# Reshaping a minibinder against PyrR

The target was the bifunctional protein PyrR from Bacillota: MKEERLLMDAAAIRRTLTRLSHEIVEKNKGADNLCLVGIKRRGEIIARRICGLLESSYGVSPDTAGIDIGMYRDDLVSGFFVPDASVNDLGFSIDNKSVILCDDVLHTGRSVRAAIEALFVLGRPASIRLLVLADRGGREMPVCADFVGKNIPTARSEFLDVALAEIEGEDSLTLRGRTL

The starting design was a 93-residue minibinder: SSLREEIIKQFDKVLEMIESNKPYLKIAENFRIVKFLLSLLPPEEREEVVKELKKKAEELSKKYPFNLGPEINNTESMFAHFLAERILKALSN

In silico complex, binder last:
Amino acid sequence: MKEERLLMDAAAIRRTLTRLSHEIVEKNKGADNLCLVGIKRRGEIIARRICGLLESSYGVSPDTAGIDIGMYRDDLVSGFFVPDASVNDLGFSIDNKSVILCDDVLHTGRSVRAAIEALFVLGRPASIRLLVLADRGGREMPVCADFVGKNIPTARSEFLDVALAEIEGEDSLTLRGRTL
Amino acid sequence: SSLREEIIKQFDKVLEMIESNKPYLKIAENFRIVKFLLSLLPPEEREEVVKELKKKAEELSKKYPFNLGPEINNTESMFAHFLAERILKALSN
């Protein structure tokens, strides 16, 4: 049987994302020149929620989009040229923008590396900063998030499950242990 | 041979474009020229030239590390690193 422990409910997630939205503005010294790019699917949801919070708190609505990283994973990339403009048409330019890259859980950093490669195919941001709801550790890449909701170091047999109302009908962050 | 010299010249141009942060697709277009020229070499000579190009790509990858963090935000270095690694992988096939 699997052990499950609720770490954050909907109210906690909302308060956490609200805090992170303020941290973005403080680090960026404002909301000008900002854009938000979320790793599909849950990272995009988080990015759009952050956008809404920035609008509510600061009256700004940065360009926001999701990015598909399936074609950029280490195990799938064998050729030099990847024609992916139609898959990742953000609808705006990231050139010289302060990009906030969003994901739900940071673990190895492999998704983040793939997302950064996908961004570089699309343009040349001035900066890339990483926002995650949870950091579970276990890094395999030299990646550190700028904005972290909750640090929850996990054992190899443990997982963090993020449920978001847009997909699952309810918000939660749950720690799941392995069973015997 | 003059073909070997031309291949190295065109590859050096690709590496210069990477270091100058030229658009990804433009770099890819120029690398395809290098791949085409390589295909014109006899297999034995091609293997020798590929070894040289791989060495240059490895040097570029080491020159420009990949790191992301609150105090590390060098997008030019990360871009160069990724392109060098993709070229290295493409030359290994």

The site on PyrR combined a helix carrying R113, I116, E117, F120 and V121, a stretch around F80, the strand from S127 to L130, and loops around R124 and P142. The binder met it with its second and fourth helices and nearby loops. Below, binder residues go by position, while names such as F80 refer to the target.

All structures and changes in binding were computed, with nothing measured at the bench. Each design was compared with the current lead, initially the starting sequence.

## P to W at position 23, A to V at 28, L to W at 68

Together, these substitutions were predicted to be strongly deleterious. The loop leucine at 68 had nestled against I116, I128 and L130 while its backbone hydrogen-bonded to P142 and C144. Tryptophan, perhaps too bulky, lost this grip and only grazed P142 and V143. Position 23 stayed peripheral, and valine at 28, in the second helix, kept F80 but lost F81.

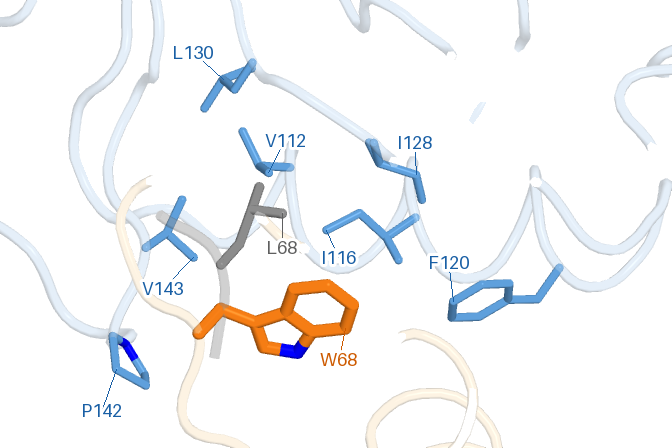
L to W at position 68 near I116, I128 and L130, with the old side chain gray, the new one orange and target residues blue. Each close-up shows one of several predicted models, with close polar atoms joined by dashes; only those that persist from model to model count as bonds in the text.

## K to H at position 22, L to Y at 68, E to M at 71

This loop trio was predicted to be deleterious. Tyrosine preserved the leucine's contacts and added hydrogen bonds to the backbone of I128 and L130. However, position 22 lost its backbone hydrogen bond to R124, and methionine at 71 found no lasting partner. The contacts did not single out a cause.

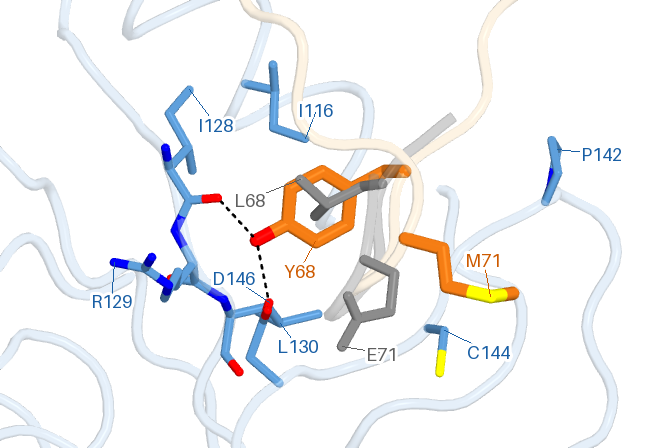
L to Y at position 68 and E to M at 71, with I116, I128, L130 and D146.

## F to P at position 31, F to W at 79, R to I at 86

The prediction was strongly deleterious, and the binder could no longer be placed reliably. Positions 31 and 86 had flanked F80 from the second and fourth helices, while 79 lay against F120 and R124. Proline tends to break helices, and isoleucine cannot reproduce arginine's hydrogen bonds to the G79 and F80 backbone, so several explanations were plausible.

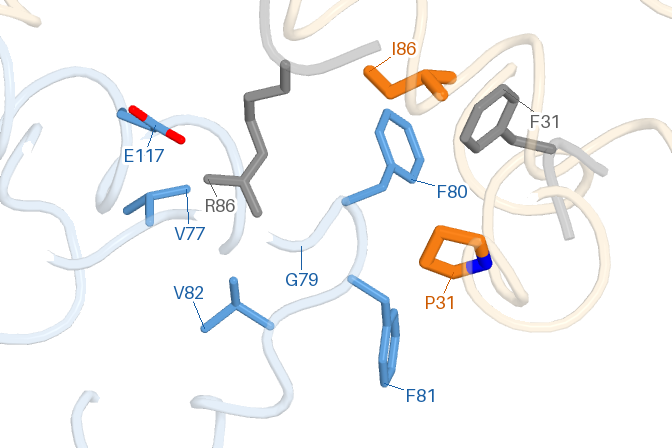
R to I at position 86 and F to P at 31, overlaid on the earlier pose near G79, F80 and F81.

## K to E at position 22, N to P at 67, T to V at 75

A strongly deleterious effect was predicted. Glutamate kept the backbone bond to R124. Valine at 75, in the fourth helix, stayed against F120 but lost I128 and threonine's hydrogen bond to P125. Proline at 67 left P142, and the neighboring leucine lost I128 and L130, suggesting that the rigid ring had distorted the loop.

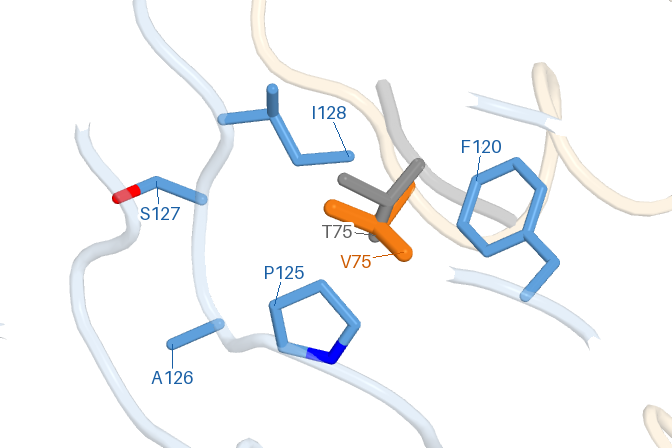
T to V at position 75, with F120, P125, S127 and I128.

## F to I at position 79, F to N at 82

This pair was predicted to be strongly deleterious, leaving the binding mode uncertain. Both phenylalanines had reached from the fourth helix to F120. Shrinking one and making the other polar probably stripped away too much hydrophobic cover.

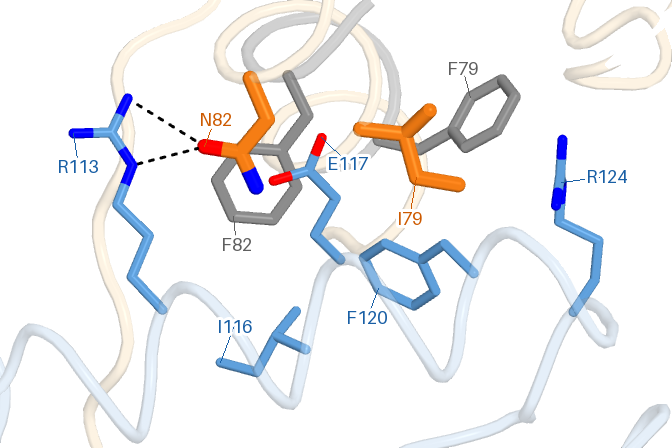
F to I at position 79 and F to N at 82, with E117, F120 and R124.

## N to D at position 73, M to F at 78

Here the modelled effect was strongly deleterious. The loop asparagine had hydrogen-bonded to the I128 backbone, whereas aspartate, which lacks its amide donor, merely brushed A126 and S127. Phenylalanine at 78, in the fourth helix, still met F120, but position 68 slipped from I128 and L130.

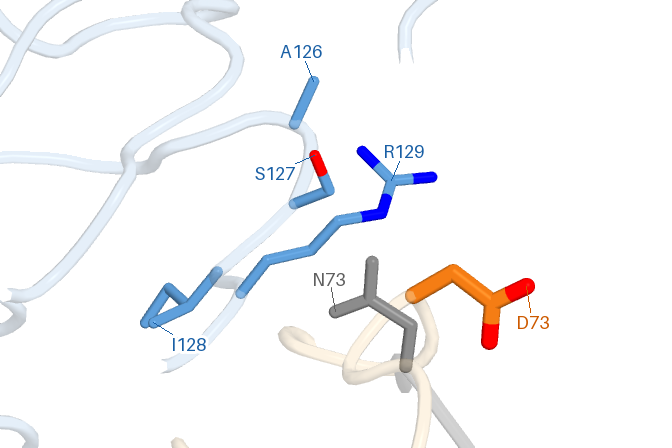
N to D at position 73, beside A126, S127 and I128.

## L to K at position 68, E to K at 71, R to Q at 86

The combination was predicted to be deleterious, and the binder shifted. Lysine at 68 abandoned the hydrophobic patch, as might be expected of a charged group. Glutamine still touched F80 but lacked arginine's bonds to the target backbone. A new salt bridge from position 71 to D146 apparently could not compensate.

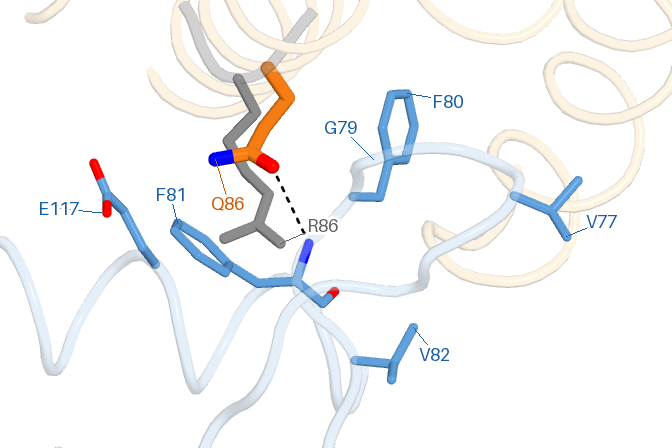
R to Q at position 86, near G79, F80 and F81.

## L to M at position 68, I to R at 87

These changes were predicted to be strongly deleterious, with no dependable placement. Methionine is a fairly conservative replacement for leucine. Arginine was more drastic, bringing charge to a fourth-helix position that had rested against F80, though neither substitution was tested alone.

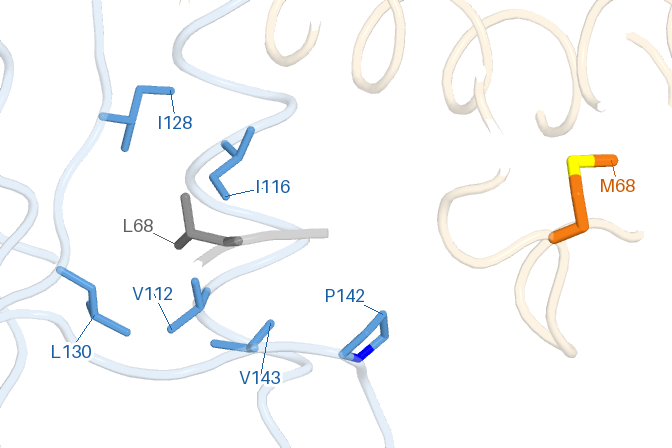
L to M at position 68, overlaid on the earlier pose near I116, I128 and L130.

## F to L at position 82, I to K at 87

The predicted effect was strongly deleterious, and the complex again became uncertain. Leucine kept position 82, which had faced E117 and F120, hydrophobic. Lysine repeated the charge at 87, strengthening the suspicion that this neighbor of F80 needed to be nonpolar.

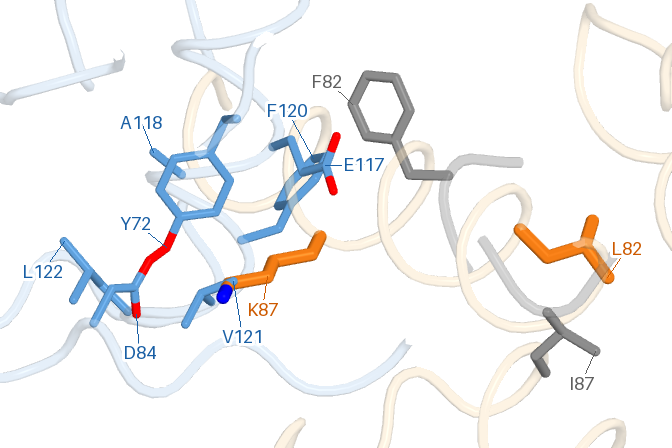
F to L at position 82 and I to K at 87, with E117, F120 and V121.

## A to M at position 28, I to R at 87

This design too was predicted to be strongly deleterious and lacked a credible pose. Methionine may have crowded F80 and F81, where alanine had fitted, but the recurring positive charge at 87 offered a simpler explanation.

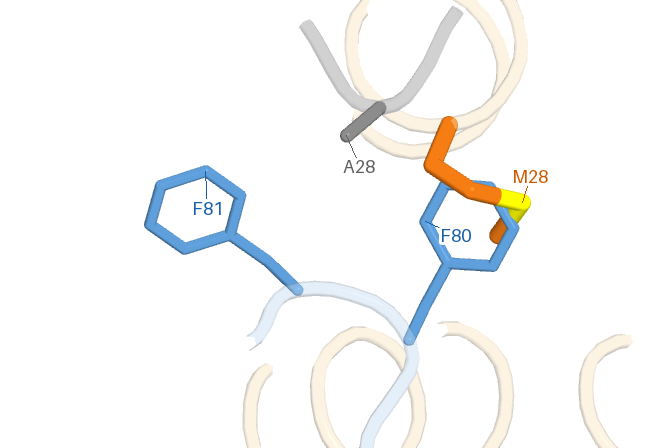
A to M at position 28, overlaid on the earlier pose beside F80 and F81.

## F to I at position 36, T to V at 75

The pair was predicted to be beneficial and became the current lead. Valine, shaped like threonine but nonpolar, stayed against F120 and S127 while giving up I128 and the hydrogen bond to P125. Position 36, in the second helix, had no consistent target contact before or after, so contacts did not explain the gain. The earlier setback with valine at 75 probably owed more to its companion substitutions.

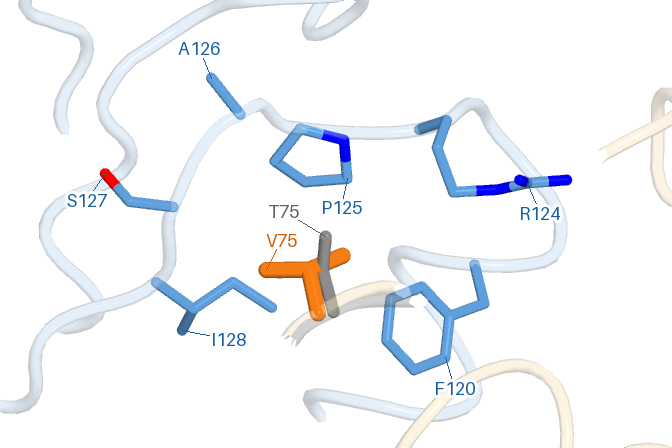
T to V at position 75, among F120, P125 and S127.

## L to D at position 25, F to L at 66

Both together were predicted to be strongly deleterious. The loop phenylalanine had covered R113 and I116, whereas the smaller leucine met only P142, and position 68 lost I128 and L130. The ring may have braced this loop. Position 25 had no stable target contact either way, although aspartate could have weakened the second helix.

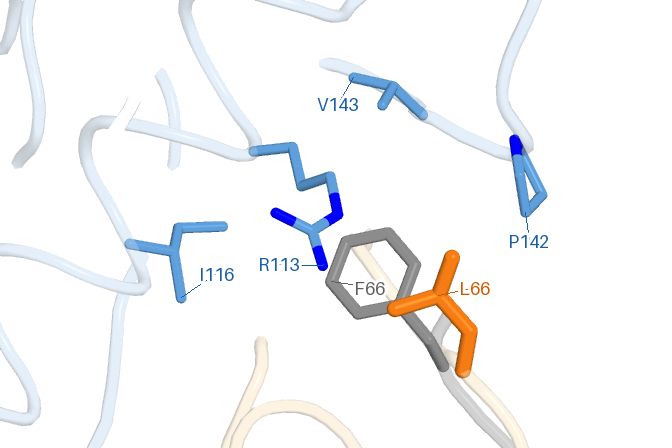
F to L at position 66, with R113, I116 and P142.

## N to D at position 67, L to I at 68

A deleterious effect was predicted. Aspartate stayed against P142, and isoleucine retained the backbone hydrogen bonds. Its side chain, however, met I116 and V143 and no longer I128 or L130, suggesting that shape mattered here as well as hydrophobicity.

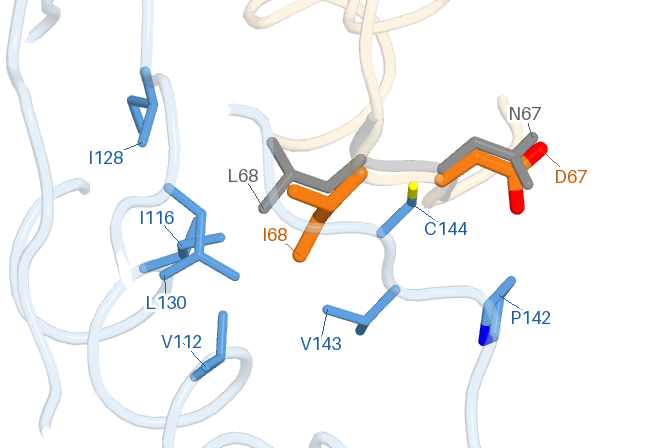
L to I at position 68 and N to D at 67, with I116, I128, L130 and P142.

## R to M at position 32, L to V at 68

These substitutions were predicted to be strongly deleterious. Neither residue at 32, in the second helix, engaged the target consistently. Valine, like isoleucine, kept the backbone bonds but missed I128 and L130, while nearby loop contacts with P142 and D146 disappeared. Both side chains branch close to the backbone, which may have limited their reach.

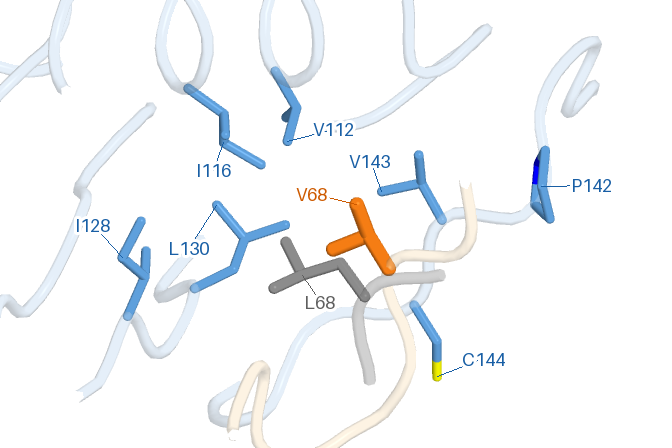
L to V at position 68, near I116, I128 and L130.

## A to V at position 28, N to A at 67

This design was predicted to be beneficial and took over as the current lead. Valine offered F80 a little more nonpolar surface, and alanine still touched P142. Elsewhere, position 32 gained S78, 36 gained V77 and 78 gained I116, hinting at closer seating. The credit could not be divided, but valine at 28 now looked an unlikely culprit in the first design.

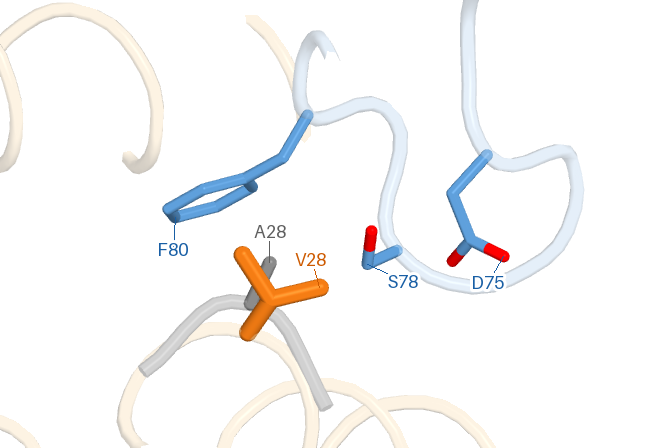
A to V at position 28, with D75, S78 and F80.

## M to W at position 78, I to G at 87

The outcome was predicted to be strongly deleterious, with no trustworthy pose. Tryptophan may have overfilled methionine's space beside I116 and F120. Glycine removed a side chain from F80 and probably loosened the fourth helix.

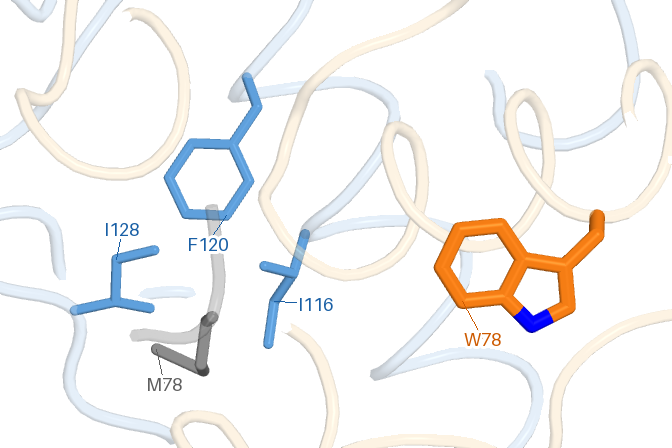
M to W at position 78, overlaid on the earlier pose with I116, F120 and I128.

## K to E at position 51, N to D at 74, H to N at 81

The set was predicted to be neutral and was not kept. Positions 51, in the third helix, and 74, in a loop, stayed clear of the target. In the fourth helix, asparagine preserved histidine's hydrogen bond to R113. Some contacts at positions 66 and 68 vanished without evident cost.

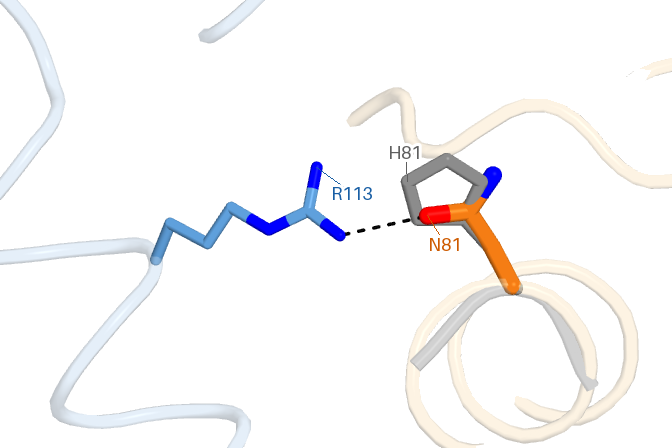
H to N at position 81, beside R113.

## N to G at position 21, R to K at 32, F to I at 82

These three were predicted to be beneficial, giving a new lead. Glycine in the loop kept the backbone hydrogen bond to R124, losing only the side-chain one. Lysine maintained the salt bridge to D75 that arginine had formed in the lead. Isoleucine released R113 and I116 but held E117 and F120, and the tyrosine at 24 now reached both of those, hydrogen-bonding to E117. A smaller residue at 82 may have made room, although no design isolated it.

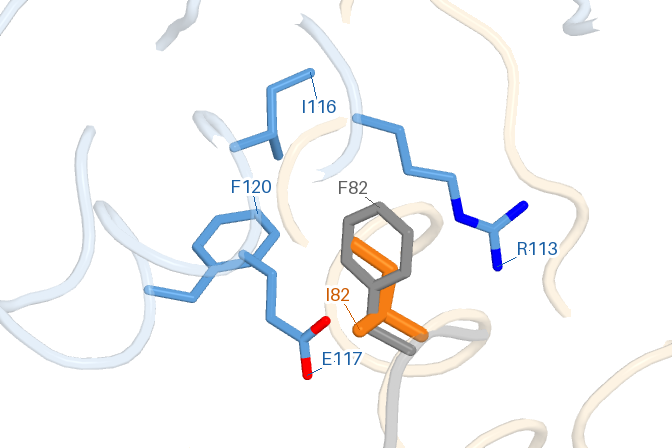
F to I at position 82, with R113, I116, E117 and F120.

## The resulting binder

The best design overall was this sequence: SSLREEIIKQFDKVLEMIESGKPYLKIVENFKIVKILLSLLPPEEREEVVKELKKKAEELSKKYPFALGPEINNVESMFAHILAERILKALSN

It carried G at position 21, V at 28, K at 32, I at 36, A at 67, V at 75 and I at 82. Its interface was modelled confidently, and its predicted binding was far better than the start's.

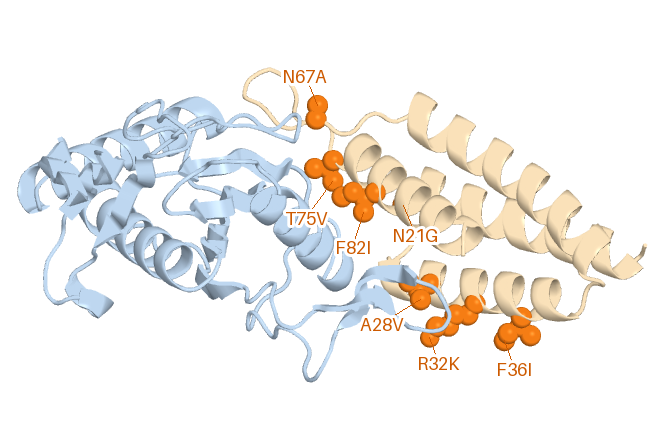
The final complex, with the target pale blue, the binder pale orange and side chains differing from the start as orange spheres.

## What PyrR wanted from a binder

The predictions favored hydrophobic cover for two target phenylalanines. F80 was surrounded by tyrosine at 24, valine at 28, phenylalanine at 31, leucine at 83 and isoleucine at 87. F120 was met by the same tyrosine, valine at 75, methionine at 78, phenylalanine at 79 and isoleucine at 82.

In the loop, they favored phenylalanine at 66, asparagine at 73 bonding to I128, and leucine at 68 with its backbone paired to P142 and C144. Around the rim, positive residues at 32, 86 and 89 complemented D75, E117 and D74.

The predictions argued against replacing leucine at 68, putting charge or glycine at 87, giving up arginine at 86, and introducing proline at 31 or 67. Because substitutions always came in groups, these warnings remained inferences, best supported at 68 and 87, where every design that altered the residue fared worse.